# Side-chain substitutions in a nanobody directed at a DUF4304 protein

The starting design is a 118-residue nanobody (VHH) that sits with all three CDR loops against a DUF4304 domain-containing protein from *Spirosoma telluris*. All structures and outcomes here are computed, and none has been checked by experiment.

Target sequence: MNSGNKFKWVYQSLEKVLRPFGYCTGRKGFWIKNTSNSCLLIEFRKPFYGGIDGKFTIVISVYYKTEGEVVDLKNMSFDRGHILNFGVRMLSDVPIDIESLMDMNSLVDFNERERSVETLLVSYVAPMLEKMDTISGLVEILNEQHNLKYHITTPLQNMIHNEGYSLDFD

Starting design: QVQLQESGGGLVQAGGSLRLSCAASGYEYNIQPMGWYRQAPGKEREFVAAIDIEGSTYYADSVKGRFTISRDNAKNTVYLQMNSLKPEDTAVYYCAAAVLFYEPFEYWGQGTQVTVSS

This is the structural model for those sequences.
């Protein structure tokens, strides 16, 4: 089955709404914003053969820089990096039914789906990422988003502690 | 520098069960989709099961209803519970993982042998 065409609108929506926030295309399906503090990444992702069933997600990653670090997508250290990495289905307290939105086989009207994906990004994801650009903002978000604490690397946990913060993992 | 280590393989009679584990070493790594592939002698490596970062699971048709993939994110470990095993499931099972920027799977374990006798 050729699945590329049924997701073309997602690429178009992400491109449209992310560029005003300063994101640039790194390669197909990736949008990158490189700041003095971090590299912020947004990725469209299909499951494996699950893309045939119409499901997709948007994966968000934040790579926190150490002093003087120059970040390149090929040079990022995932085994030692200061990384938060999660999918939008993991967000809580968003007044959008993300499960239905990210399933093309759900009963959501197409125009409503397109508009709701754009609202999710513009009103929730992009502002959240602007807060997450700093460690203090990251801690604020992690205290609000209960599922995300399990998606930070050990180096990032150490960085949070070294800056004087602690997280409650229950 | 991510390393994947499979365990739990072995010899089992048809109708039996096995539980495979795959531990990711290098405590600093946040692993995205993890999964299992298998390869029987003389055949191409084939997809078995996967679990994505959000916990959604995917299965090859040949194993649906018999195999269950799960993950413990705190331990960076993925499991494959294999029930109602058949001789056709005999293969080397490989753990695989993807990272942020690479699809499909980039990292592979060394494999663990599963042998199902009739």

Numbering is sequential along each chain and follows no antibody scheme. Binder CDR1 lies along target His151 and Pro155. In CDR2, Glu54 hydrogen-bonds to target Thr57 and the backbone of Val88 and Arg89, and forms a salt bridge with Arg89. CDR3 sets Leu100 and Phe101 against a largely hydrophobic patch that includes target Phe30, Leu41 and Phe78, while binder Phe105 rests on target Phe48.

Each design is compared with the incumbent, the best so far. Substitutions always refer to the binder.

## 1. I31L and P104R

Neither Ile31 in CDR1 nor Pro104 in CDR3 has a lasting contact with the target. The pair of substitutions is predicted to improve binding greatly and is carried forward. Leu31 lies against target Asn85 and His151, and its backbone hydrogen-bonds to Asn85. Arg104 only grazes target Phe48, and binder Glu103 loses its salt bridge to target Arg45. The better fit of leucine is a plausible cause, though neither substitution is tested alone.

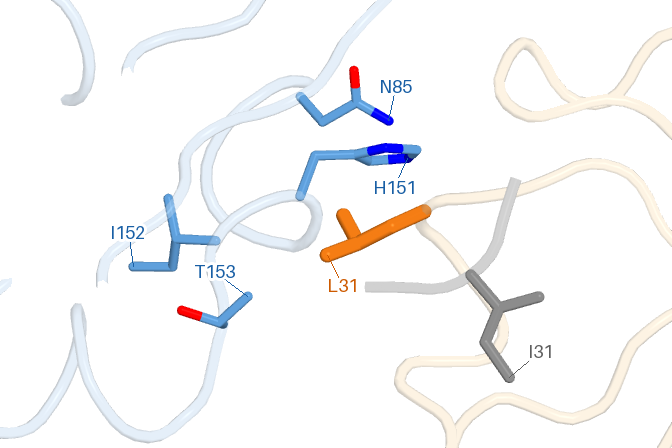
I31L beside target Asn85 and His151, with the old side chain in gray, the new one in orange and target residues in blue. Only one of the repeated predictions is pictured each time, with dashes for its possible hydrogen bonds; the text follows the consensus of the predictions, so the two can differ.

## 2. P33R

Pro33 in CDR1 rests on target Phe48 and Tyr49. With arginine here, the design ranks far worse and is discarded. No reliable bound arrangement emerges, so new contacts cannot be assigned. A long cation may be poorly tolerated so near target Arg45.

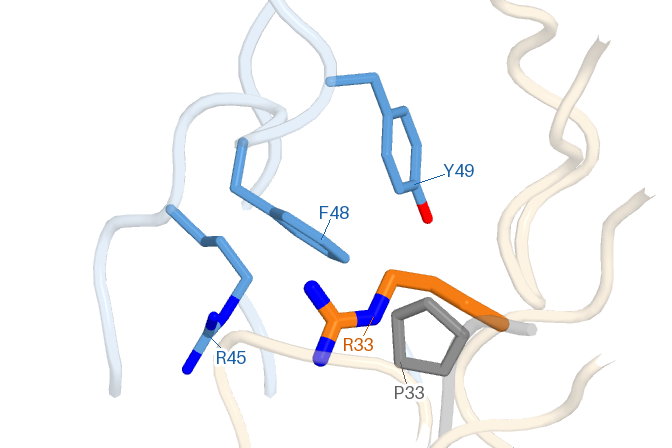
P33R with target Arg45, Phe48 and Tyr49.

## 3. S56W and F101E

Ser56 in CDR2 only brushes target Arg89, whereas Phe101 contacts target Phe30, Leu41, Ser61, Leu73 and Met76 and makes a backbone hydrogen bond to Arg27. The design is inferior by the score and is dropped. Trp56 reaches target Arg89 and Glu99, but Glu101 retains only Phe30, and CDR1 loses hydrogen bonds. Placing a carboxylate in a hydrophobic patch probably costs more than the tryptophan returns.

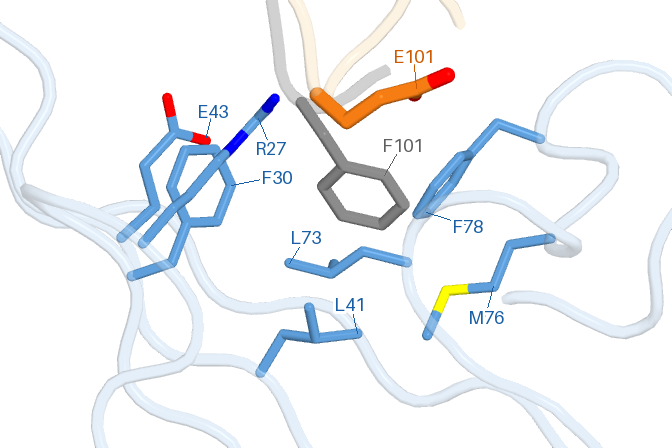
F101E with target Phe30, Leu41, Leu73 and Met76.

## 4. Q32M, P33D and E103K

Gln32 makes marginal contact with target Arg45 and Asn85, and Pro33 rests on Phe48 and Tyr49. Glu103 touches target Phe48 but lies close to the like charge of Glu43. Together the substitutions are predicted to strengthen binding, and this design becomes the incumbent. Asp33 forms a salt bridge with target Arg45, Lys103 skims Glu43 and its neighbours, and Met32 makes no persistent contact. Better charge matching is the likely reason, although the shares cannot be separated.

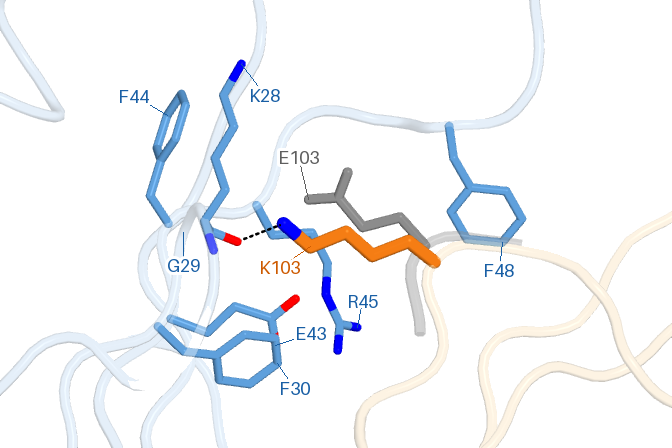
E103K with target Phe30, Glu43, Arg45 and Phe48.

## 5. L100I and Y107F

Leu100 nestles against target Phe78, Ile83 and Asn85, while Tyr107 just reaches Phe78. The ranking is essentially unchanged, so the incumbent stays. Ile100 keeps the same partners and Phe107 has none, which suggests that either aliphatic isomer suits position 100 and that the hydroxyl at 107 matters little.

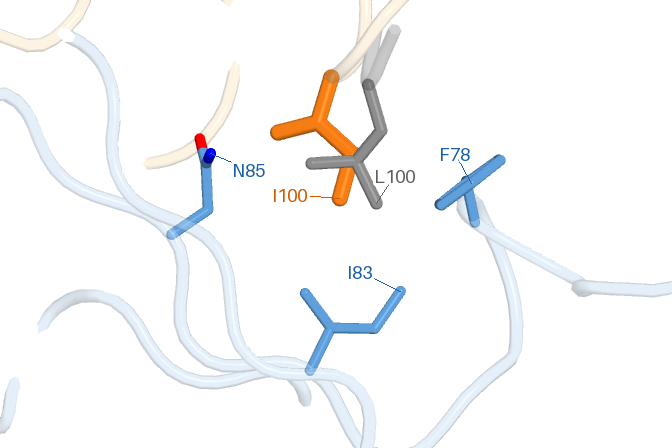
L100I with target Phe78, Ile83 and Asn85.

## 6. E28M

Glu28 in CDR1 lies against target Thr153 and hydrogen-bonds to the side chain and backbone of Thr154. Methionine is predicted to impair binding and is not kept. It contacts target Phe78 instead, apparently a poor exchange for the hydrogen bonds that the carboxylate accepted.

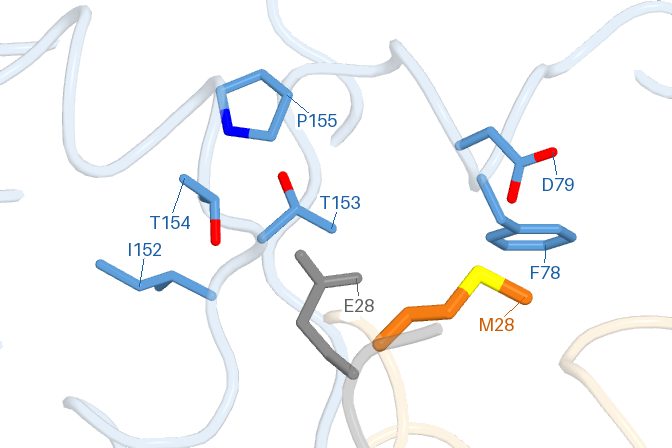
E28M with target Phe78, Thr153 and Thr154.

## 7. D52Y and F101Y

Asp52 in CDR2 is at the fringe of target Tyr49. Phe101 touches target Phe30, Ser61 and Met76, with a backbone hydrogen bond to Arg27. The double substitution ranks far worse and is set aside. Tyr52 leans on target Tyr49 and Tyr101 on Phe30, Leu41 and Phe78, but binder Glu54 loses its hydrogen bonds to the target backbone. Added bulk at 52 may dislodge Glu54, or the hydroxyl at 101 may suit its nonpolar surroundings poorly.

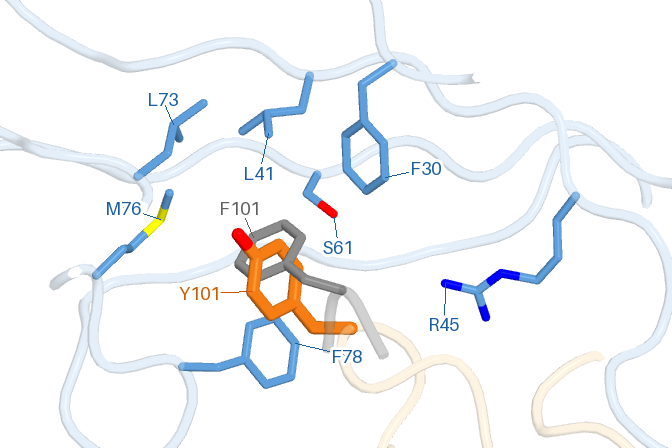
F101Y with target Phe30, Leu41, Met76 and Phe78.

## 8. D33Y, F101S and F105Y

Asp33 pairs with target Arg45, Phe101 occupies the patch around Phe30, and Phe105 lies on Phe48 and Tyr49. Binding is predicted to weaken sharply, leaving the incumbent in place. The nanobody settles differently: Tyr33 touches target Arg45 and Phe48 without a salt bridge, Ser101 makes only glancing contacts, and Tyr105 disengages. Any of these losses could contribute.

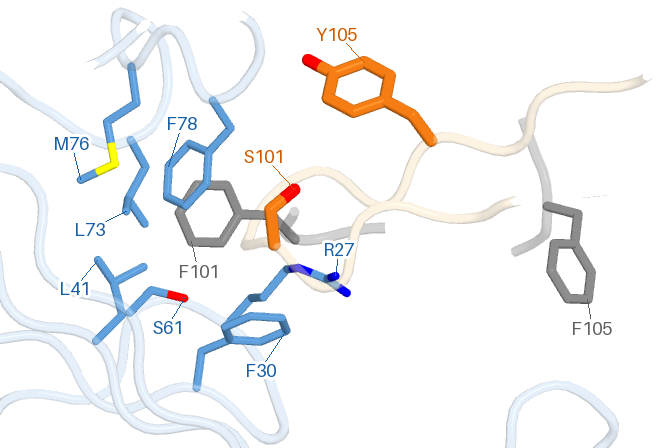
F101S and F105Y, with target residues including Phe30, Leu41 and Phe78.

## 9. A50V, E54Q and F105L

Ala50 touches target Tyr49, Glu54 makes its hydrogen bonds and the Arg89 salt bridge, and Phe105 spans target Phe48 and Tyr49. By the score, this design is far inferior, and it is not adopted. Val50 still meets Tyr49. Gln54 preserves the hydrogen bonds but not the salt bridge, and Leu105 reaches only Phe48. The lost charge and the lost ring are both reasonable suspects.

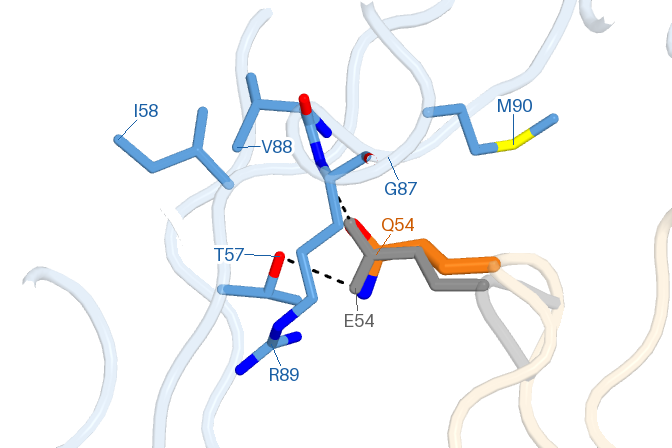
E54Q with target Thr57, Val88, Arg89 and Met90.

## 10. Y27Q

Tyr27 in CDR1 rests against target Phe78 and Asp79 and hydrogen-bonds to the Phe78 backbone. Glutamine ranks worse, so tyrosine is retained. Gln27 finds no stable partner, even as binder Glu28 and Leu31 pick up contact with target Phe78. Tyrosine seems to supply both the surface and the reach needed here.

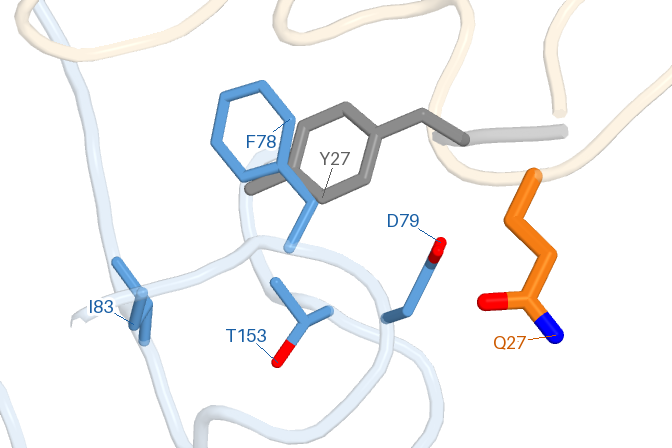
Y27Q with target Phe78 and Asp79.

## 11. E28H, F105W and Y107L

Glu28 hydrogen-bonds to target Thr154, Phe105 covers Phe48 and Tyr49, and Tyr107 grazes Phe78. The combination is predicted to weaken binding and is dropped. His28 touches target Thr153 and Thr154 without hydrogen bonding, Trp105 keeps both aromatic partners, and Leu107 is free of the target. As with methionine at 28, the missing hydrogen bonds are a likely cost.

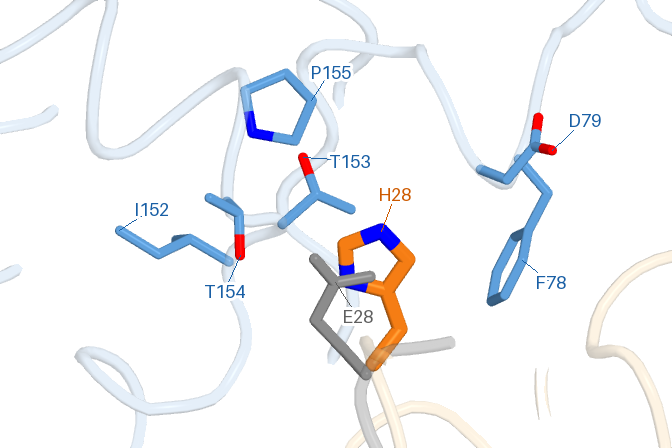
E28H with target Thr153, Thr154 and Pro155.

## 12. Y59K and F105S

Tyr59 has slight contact with target Gly51, and Phe105 sits on Phe48 and Tyr49. This design ranks below the incumbent, which stands. The binder repositions, with Lys59 brushing target Gly50 and Ser105 out of contact, while binder Leu100 leaves target Ile83 and Asn85. Removing the ring at 105 may deprive CDR3 of an anchor.

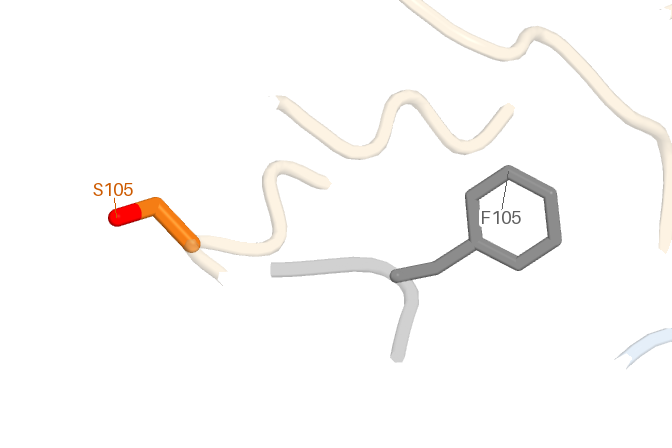
F105S, with the old binder superimposed on the new pose and no target residue near enough to draw.

## 13. E28D and N30F

Glu28 engages target Thr153 and Thr154, while Asn30 touches His151 and hydrogen-bonds to the backbone of Tyr150. The result is inferior by the score and is not carried forward. The shorter Asp28 keeps only the bond to the Thr154 backbone. Binder Phe30 meets target His151 but gives up the bond to Tyr150. This stretch of the target appears to favor polar groups with the right reach.

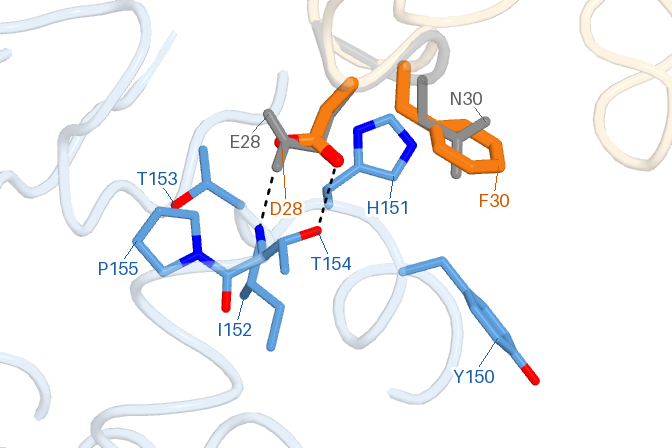
E28D and N30F with target Tyr150, His151, Thr153 and Thr154.

## 14. Y27E and F105I

Tyr27 contacts target Phe78 and Asp79, and Phe105 contacts Phe48 and Tyr49. Replacing both is predicted to impair binding severely, so both are retained. Glu27 hydrogen-bonds to target Thr154, while binder Glu28 loses its bond to that side chain. Ile105 touches only target Phe48. The design seems to shed aromatic contacts while merely transferring a hydrogen bond.

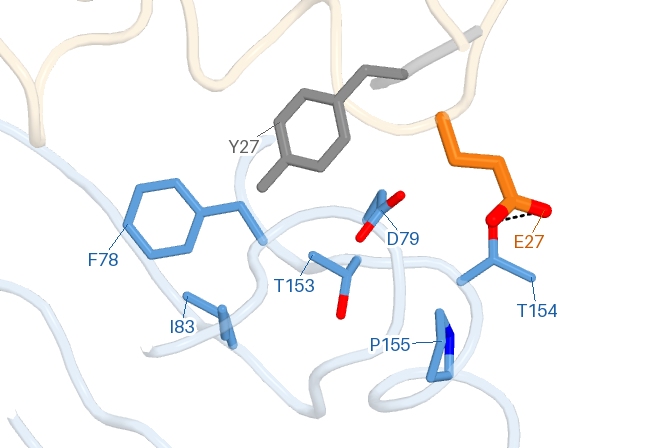
Y27E with target Phe78, Asp79 and Thr154.

## 15. Y102E

Tyr102 in CDR3 lies against target Phe78. Glutamate ranks better, and this design takes over as incumbent. Glu102 only grazes target Phe48, so its contacts do not explain the gain. An effect on loop shape or on overall charge is possible.

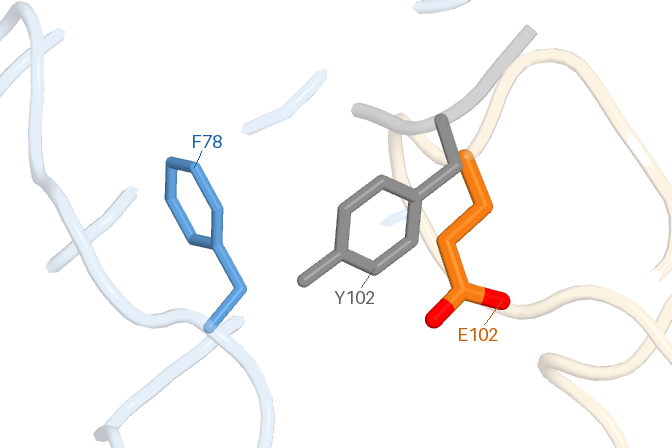
Y102E with target Phe78.

## 16. Y27V, F101Q and R104V

Tyr27 hydrogen-bonds to the backbone of target Phe78. Phe101 sits among target Phe30, Leu41, Ser61 and Phe78, and Arg104 skims Phe48. The design is far inferior by the score and is discarded. Val27 loses touch with the target, Gln101 offers only a backbone hydrogen bond to target Arg27, and Val104 remains peripheral. The missing rings at 27 and 101 are the likeliest causes.

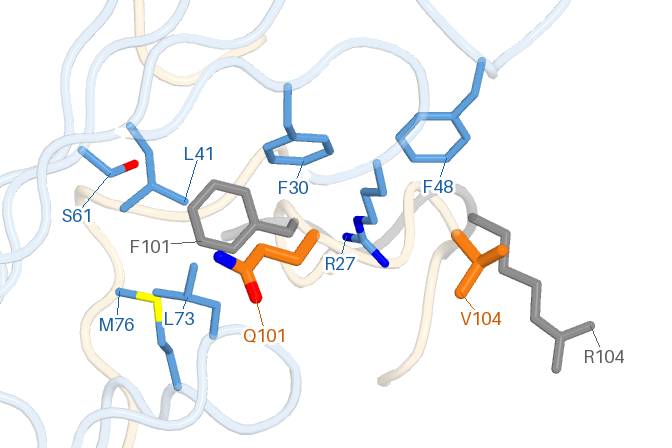
F101Q and R104V with target Phe30, Leu41 and Phe48.

## 17. L31H, I53S and L100Y

Leu31 touches target Asn85 and His151, and Ile53 rests on Phe86. Leu100 contacts target Phe78, Ile83 and Asn85, with a backbone hydrogen bond to Arg45. Predicted binding is much weaker, and the incumbent is kept. His31 hydrogen-bonds to the target His151 backbone and Tyr100 to Ser61, but Ser53 leaves Phe86 and position 100 loses Ile83 and Arg45. The new polar bonds apparently fail to replace the aliphatic contacts.

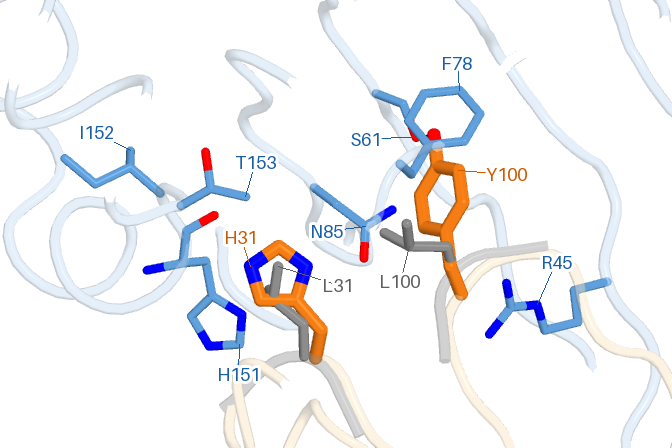
L100Y and L31H with target Ser61, Phe78, Asn85 and His151.

## The final design and what the target favors

Design 15 is the best overall, carrying I31L, Q32M, P33D, Y102E, E103K and P104R. It ranks far better than the start, and its interface is predicted with confidence.

Final design: QVQLQESGGGLVQAGGSLRLSCAASGYEYNLMDMGWYRQAPGKEREFVAAIDIEGSTYYADSVKGRFTISRDNAKNTVYLQMNSLKPEDTAVYYCAAAVLFEKRFEYWGQGTQVTVSS

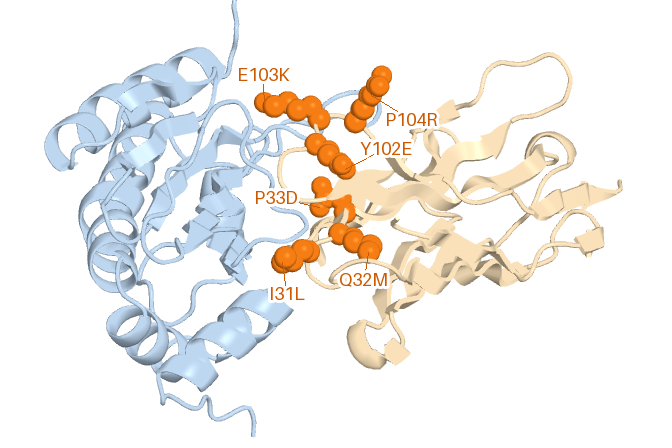
The final complex, with the target in pale blue, the binder in pale orange and side chains that differ from the start as orange spheres.

The predictions favor nonpolar side chains at the centre of the interface: binder Phe101 against target Phe30 and Leu41, leucine or isoleucine at 100 against Phe78 and Ile83, Leu31 against Asn85 and His151, and Ile53 against Phe86. Binder Phe105 covers target Phe48 and Tyr49.

Around these, they favor well-placed polar groups: binder Tyr27 at the target Phe78 backbone, Glu28 at Thr154, and Asn30 at the Tyr150 backbone. Acids at binder 33 and 54 match target Arg45 and Arg89, while lysine at 103 avoids repulsion from Glu43. Glutamate at 102 is preferred for unclear reasons.

The single substitutions argue against arginine at 33, methionine at 28 and glutamine at 27. Polar residues at 101, non-aromatic residues at 105 and loss of the charge at 54 also appear best avoided, although that evidence comes only from combined substitutions.